Substitutions in a minibinder designed against a histidine kinase

The target was a histidine kinase, or possibly one domain of it, from an unclassified member of Candidatus Margulisiibacteriota. The site was mostly helical, with a hydrophobic patch lying beside a run of acidic side chains.

Target sequence: MDNSNSQIALHMPKGEKFLTVARLAASGIASKMNFPQDEIEDIKMALTEACNNTLPSFNECKNNICINFLMQSDKLEITIEDKSQILEKEDYEKKNALGISFIKSLMDEMEYITDKKLGTTIKMSKYKDG

Starting binder, 82 residues: DDDDDDAERDRREIRRIRRKIRRLEIFLEIVALMIKQARREGSPEEREARLKRYFYYYRILKRMLRRAKRRLRRVLRRLRRR

In silico complex, binder last:
């Protein structure tokens, strides 16, 4: 159906080699949605930044993350869920402020939600030029 | 008619691009200030790591700004032809 929303989810370990898989998925999905190549690169850079510099302990490879790609008619929405426990919410947000600002420069929308016990959720969207 | 719809689409795109350019210019100034501060603080290893990250951001943001400006010019020319 041309107007139906489609969803693809990746459940993967943390780590750079698995992030490469996520970037390839993002590239394929964004290409299927007819995003221009320069916007596909923006999406891939935002995904890399979110995982490497915004999620806590990404390089320690302790827990899995879930990356969800929601393909909508007017935008691609990417949600990253990391259930790793956060020890200090305020320090984490200040520590990641620059990376969050960088992601906001690459994407059209971004939400960043942290909970000490439930972990971190990053939601970001890129609209298709209309 | 179709030409009016296309022109309004172009005007919306122009507004979106101008907002993006303003955000990029502000963030570039912030990153430039952080680069100046990073050169003066911390151990040599800490300075090198911070500077590498900040220069990466600066390079990418400058590229995005140039791209946004080129696209703005293109859409403005298209709108004038209508």
């Amino acid at each position: 159906m041309d107007n139906s929303n489609s969803q693809i989810a990746l459940h993967m370990p943390k780590g750079e080699k698995f992030l490469t898989v996520a970037r390839l998925a993002a590239s394929g999905i964004a290409s299927k949605m007819n995003f221009p190549q320069d916007e596909i690169e923006d999406i891939k850079m935002a995904l890399t930044e979110a995982c490497n510099n915004t999620l806590p302990s990404f390089n320690e490879c302790k827990n899995n993350i879930c990356i969800n790609f929601l393909m909508q008619s007017d935008k691609l929405e990417i949600t990253i869920e990391d259930k790793s426990q956060i020890l200090e919410k305020e320090d984490y947000e200040k520590k990641n402020a620059l990376g969050i600002s960088f992601i906001k420069s690459l994407m059209d929308e971004m939400e960043y939600i942290t909970d000490k016990k439930l972990g971190t959720t990053i939601k970001m969207s890129k609209y298709k030029d209309g | 008619d179709d030409d009016d719809d296309d022109a309004e689409r172009d005007r919306r795109e122009i507004r979106r691009i101008r907002r993006k350019i303003r955000r990029l210019e502000i963030f570039l100034e912030i990153v430039a200030l952080m680069i100046k501060q990073a050169r003066r603080e911390g151990s040599p290893e800490e300075r090198e790591a911070r500077l590498k990250r900040y220069f990466y951001y600066y390079r990418i943001l400058k590229r995005m700004l140039r791209r946004a400006k080129r696209r703005l010019r293109r859409v403005l020319r298209r709108l004038r032809r209508r």

On the target, L98, F102, L106 and M45 formed the hydrophobic patch, with G99, S101 and S105 alongside. D38, D42, E49 and N53 supplied a polar flank, while K126 on a strand and G130 in a loop lay at the edge. The binder met this surface with two helices, the first carrying F27 and M34 and the second contributing a stripe from R53 to R71. All structures and effects described here come from computation, so they are plausible predictions that no experiment has checked.

Each variant was built on the current lead, initially the starting design, and compared with it. Substitutions always refer to the binder.

F27I/Y57R/I60R changed the middle of the interface. F27 had rested against the target's L98, S101 and F102, Y57 had hydrogen-bonded to its E49 and lain against L98 and F102, and I60 had touched its M45 and F102. The variant was predicted to be deleterious. The binder adopted a different pose, with I27 touching only F102, R57 pairing with E49 while still against F102, and R60 pairing with the target's E41 but sitting near its like-charged K44. The new salt bridges apparently did not repay the lost hydrophobic packing.

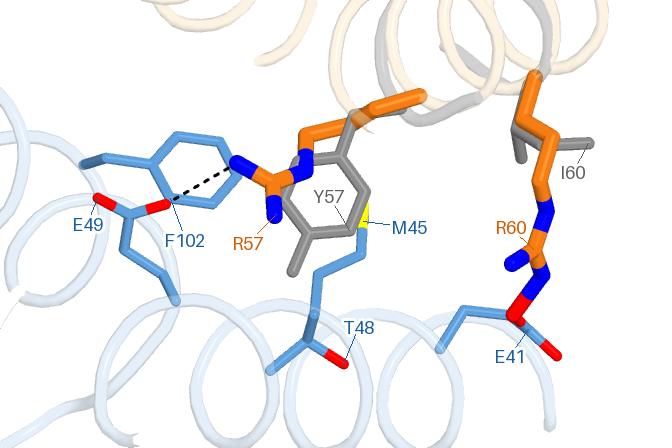
Y57R and I60R near the target's E41, M45, E49 and F102, with the old binder laid onto the new pose; old side chains are gray, new ones orange and target residues blue. These views use one predicted model apiece and draw its polar contacts as dashes; the text goes by what most predictions agree on, which may be fewer bonds.

F27W enlarged the first-helix ring that lay against the target's L98, S101 and F102. This was predicted to be strongly deleterious. No reliable pose emerged, so there were no contacts to interpret, although tryptophan may simply be too bulky for this space.

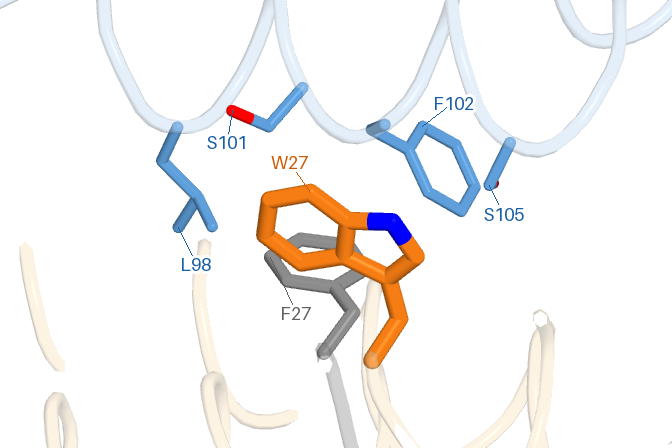
F27W beside the target's L98, S101, F102 and S105.

Y54E/Y56L replaced two second-helix tyrosines, which had touched the target's L98 and F102, respectively. The pair was predicted to be deleterious. E54 only grazed L98 and L56 had no stable contact, though the binder's K20 gained a salt bridge to the target's D42. A carboxylate is a poor neighbor for leucine, and the shorter L56 probably could not reach F102.

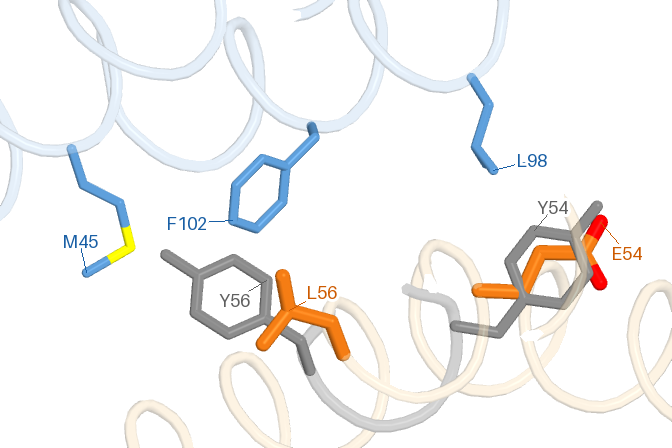
Y56L and Y54E with the target's M45, L98 and F102.

In E13G/F27M/R53I, E13 had made no lasting contact, F27 had sat on the hydrophobic patch, and the binder's R53 had formed a salt bridge with the target's E49 while lying against its N53. The predicted effect was deleterious. M27 touched only S101, G13 and I53 made no stable contact, and Y56 left F102, while K20 again paired with D42. Lost contacts could explain the result, but glycine also tends to weaken a helix, and these effects could not be separated.

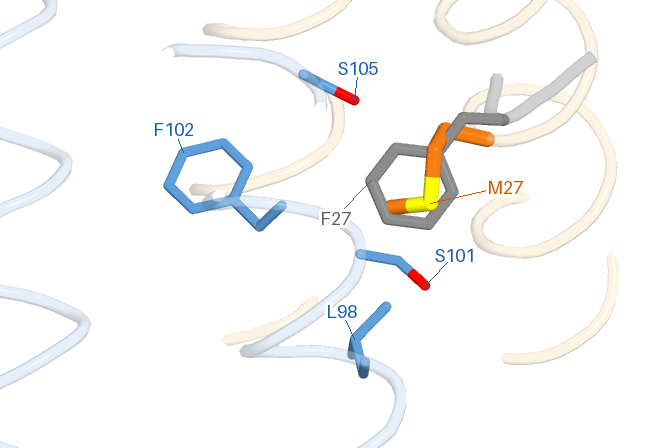
F27M with the target's L98, S101, F102 and S105.

R53Q/Y54F removed the charge that paired with the target's E49 and the hydroxyl from the ring touching its L98. This variant was also predicted to be deleterious. F54 still lay against L98, whereas Q53 engaged nothing consistently, making the loss of arginine the likelier cause.

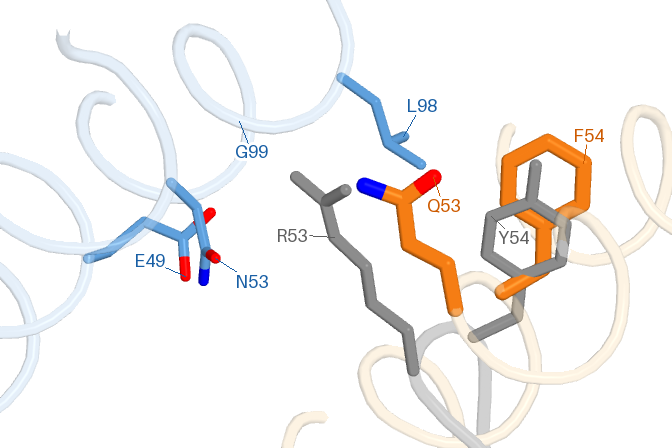
R53Q and Y54F near the target's E49, N53, L98 and G99.

G42P/M64L altered a binder loop glycine with no stable target contact and a second-helix methionine that touched the target's L106. The combination was predicted to be beneficial and became the current lead. L64 rested against both S105 and L106, while P42 stayed out of the interface. Leucine may fit more snugly than flexible methionine, and proline may stiffen the loop, but neither was tested alone.

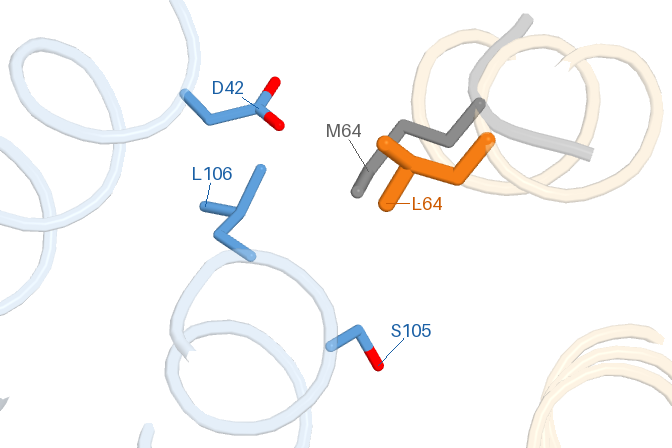
M64L with the target's D42, S105 and L106.

R53Y put an aromatic ring in place of the arginine that engaged the target's E49 and N53. It was predicted to be strongly deleterious. Y53 lay against L98 instead, and the binder shifted, separating its Y56, I60 and L64 from the target's F102, M45 and S105, respectively. On the first helix, R16 and K20 paired with the target's E39 and D42, and R19 hydrogen-bonded to its G130 backbone. The arginine had probably helped hold the second helix in register.

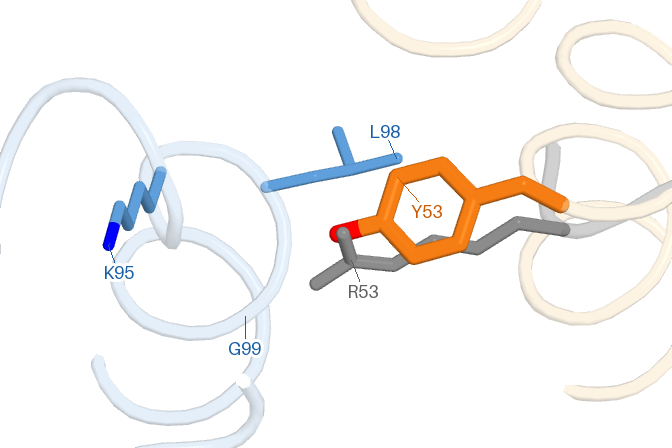
R53Y near the target's K95, L98 and G99, with the old binder laid onto the new pose.

Farther along that helix, R67H replaced an arginine that formed salt bridges with the target's D38 and D42, despite lying near its K126. The substitution was predicted to be deleterious. H67 made no lasting contact, and the pose moved. The binder's R16, K20 and R23 found acidic partners, but R53 lost the target's E49, Y56 lost F102 and I60 lost M45. Histidine, shorter and mostly uncharged, presumably could not anchor this end of the helix.

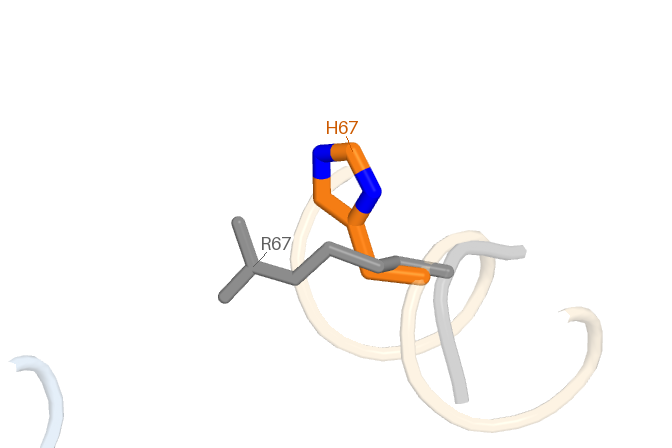
R67H, with the old binder laid onto the new pose and no target residue close enough to draw.

R53P returned to the arginine beside the target's E49 and N53. The prediction was again deleterious. P53 had no stable partner, and in the shifted pose Y56 left the target's F102 and L64 left its S105 and L106, while R16 and K20 made new polar contacts. As with the other replacements here, the loss of a long, positive side chain likely mattered, and proline may also have distorted the helix.

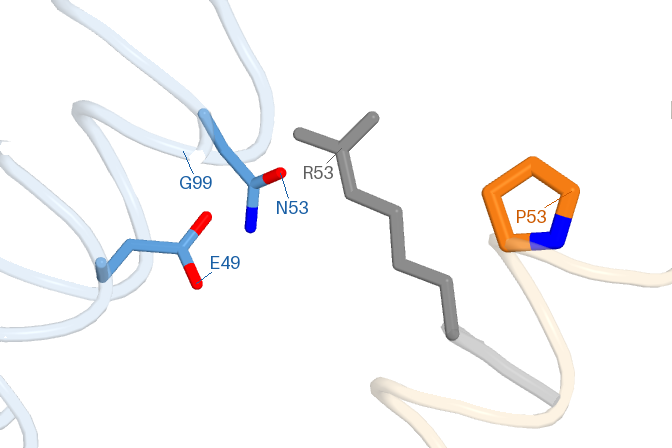
R53P with the target's E49, N53 and G99.

M34A shortened a first-helix side chain that had rested against the target's L98. This was predicted to be beneficial, and the variant became the current lead. A34 only brushed L98, so the contacts did not explain the gain. Alanine favors helices and may have relieved crowding near L98.

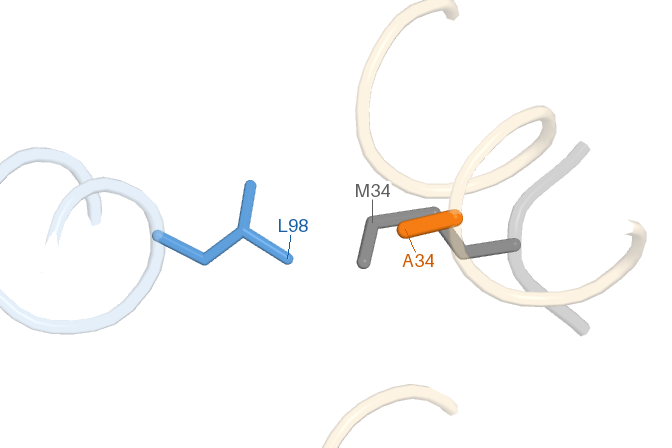
M34A beside the target's L98.

L24E/F27M/Y57L changed a leucine that grazed the target's S105, the phenylalanine on its L98, S101 and F102, and the tyrosine that hydrogen-bonded to its E49 and covered L98, G99 and F102. Together they were predicted to be strongly deleterious. M27 kept the phenylalanine's partners and E24 still grazed S105, but L57 lost E49 and G99. The binder's K20 and R23 gained contacts, while its E13 came near the target's like-charged D129. Losing tyrosine's combination of ring and hydroxyl was a plausible cause, though so was placing a charge at position 24.

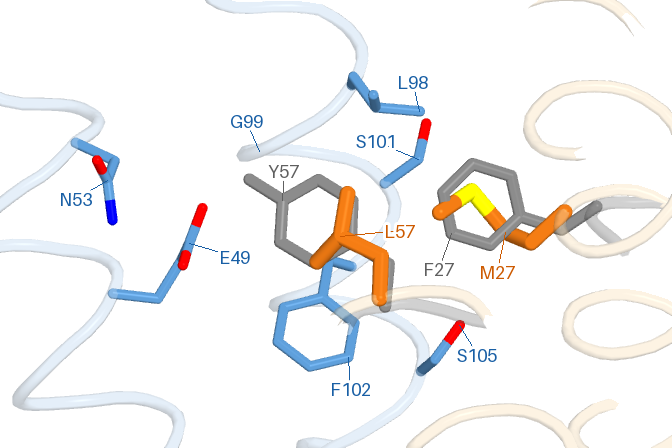
F27M and Y57L with the target's E49, N53, L98, G99, S101, F102 and S105.

Before R16K/Y54D/R71M, the binder's R16 had just reached the target's G130, Y54 had lain against L98, and R71 had paired with E39. The variant was predicted to be deleterious. K16 now paired with E39, M71 touched D38, and D54 scarcely met L98. The pose slid, giving K20 and R23 salt bridges but pulling Y56, I60 and L64 away from the target's F102, M45 and S105. As with Y54E, an acid beside L98 may have contributed.

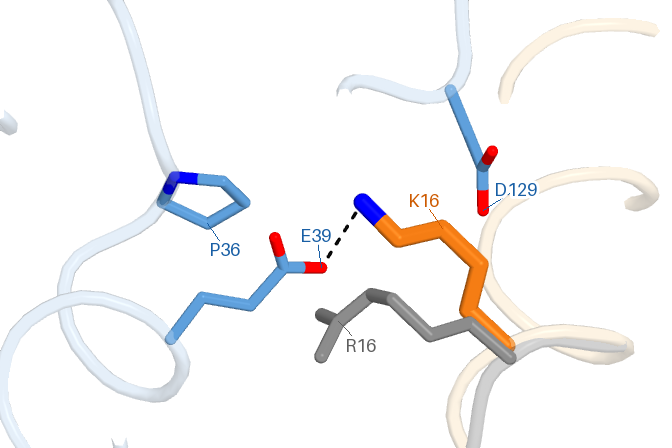
R16K near the target's P36, E39 and D129, with the old binder laid onto the new pose.

R53F placed a purely hydrophobic ring where arginine had engaged the target's E49 and N53. The predicted effect was strongly deleterious. Like tyrosine, F53 settled against L98, and the binder moved, losing the same second-helix packing while R16, K20 and R23 gained salt bridges. Both rings seemed to draw this position away from its polar partners and toward the hydrophobic patch.

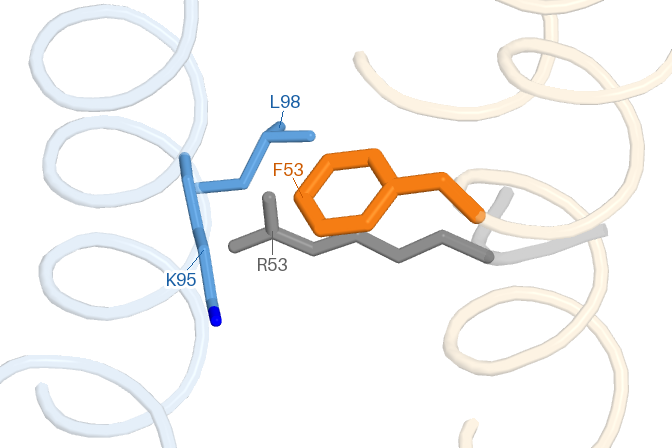
R53F near the target's K95 and L98, with the old binder laid onto the new pose.

D3Q removed a charge near the binder's N-terminus, at a position with no stable target contact. It was predicted to be neutral, and the current lead was kept. Q3 made no contact either, as expected for a residue away from the site.

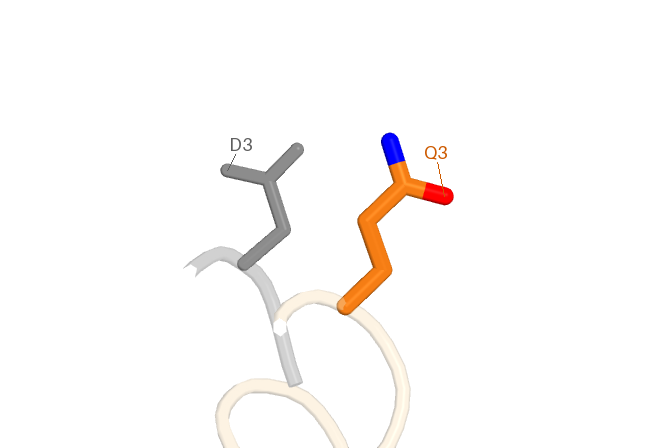
D3Q, with no target residue close enough to draw.

L28I/F55N/I60V changed two helical residues without lasting target contacts, along with the isoleucine on the target's M45 and F102. This set was predicted to be beneficial and became the current lead. V60 kept both partners, while I28 and N55 stayed off the target. The contacts offered no clear explanation and no substitution could be credited alone, but a smaller hydrophobic residue was evidently tolerated at position 60.

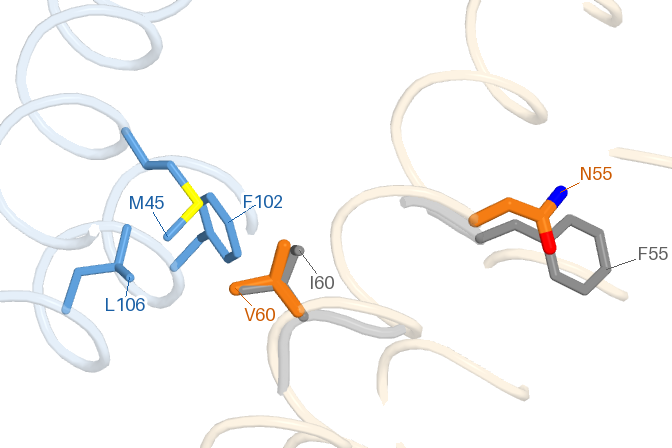
I60V and F55N with the target's M45, F102 and L106.

F27V/L61F/L64F shrank the residue on the target's L98, S101 and F102 and enlarged two leucines, L61 on F102 and L64 on S105 and L106. The result was predicted to be strongly deleterious. V27 touched only F102, F61 added L106, and F64 spread across E41, D42, M45 and L106. The pose shifted, Y56 lost the target's F102 and Y57 lost its G99, although the first helix gained salt bridges. The added bulk may have displaced the second helix while valine left L98 less covered.

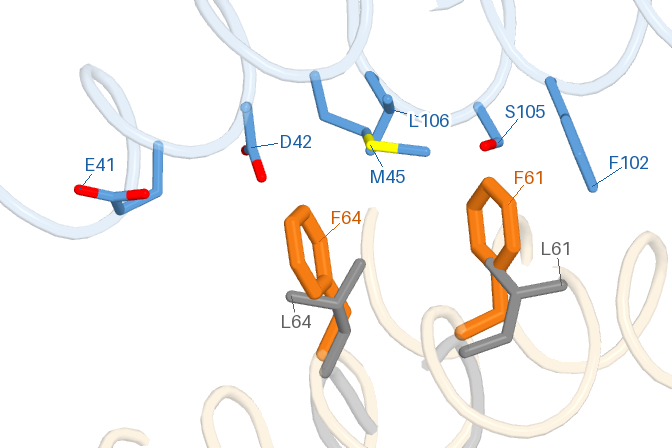
L64F and L61F near the target's E41, D42, M45, F102, S105 and L106, with the old binder laid onto the new pose.

The best design overall carried L28I/M34A/G42P/F55N/I60V/M64L. It was predicted to be a large improvement on the start, and its interface was modelled with confidence.

Final binder: DDDDDDAERDRREIRRIRRKIRRLEIFIEIVALAIKQARREPSPEEREARLKRYNYYYRVLKRLLRRAKRRLRRVLRRLRRR

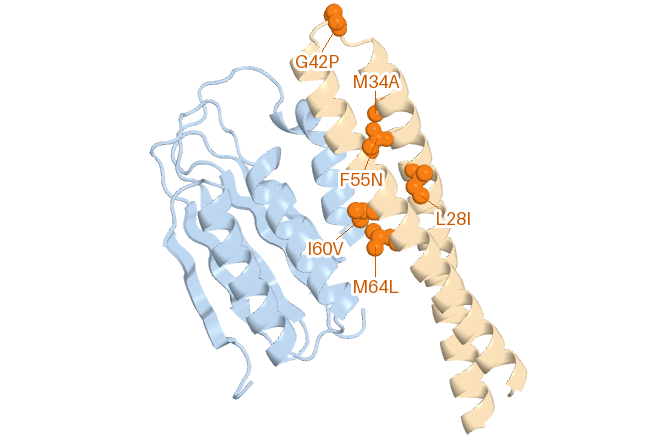
The whole final complex, with the target pale blue, the binder pale orange and side chains that differ from the start shown as orange spheres.

For this target, the predictions favored a hydrophobic core around its L98 and F102. On the binder, that meant phenylalanine at 27, aromatic rings at 54 and 56, and tyrosine at 57, whose hydroxyl also reached the target's E49. Modest aliphatic side chains suited positions 60, 61 and 64, facing the target's M45, F102 and L106, and alanine was preferred to methionine at 34. Many of these preferences came from combined substitutions and are correspondingly less certain.

Arginines were favored on either side of that core, with R67 at the target's D38 and D42 and R53 beside its E49 and N53. Every variant that replaced R53 fared worse, although in the final model that arginine retained only its contact with N53. The predictions argued against tryptophan at 27 and aromatics at 53 and, more tentatively, against acids at 54, a charge at 60 and large rings at 61 and 64. Extra salt bridges from the first helix repeatedly appeared in poorer variants, and were no substitute for keeping the second helix seated on the hydrophobic patch.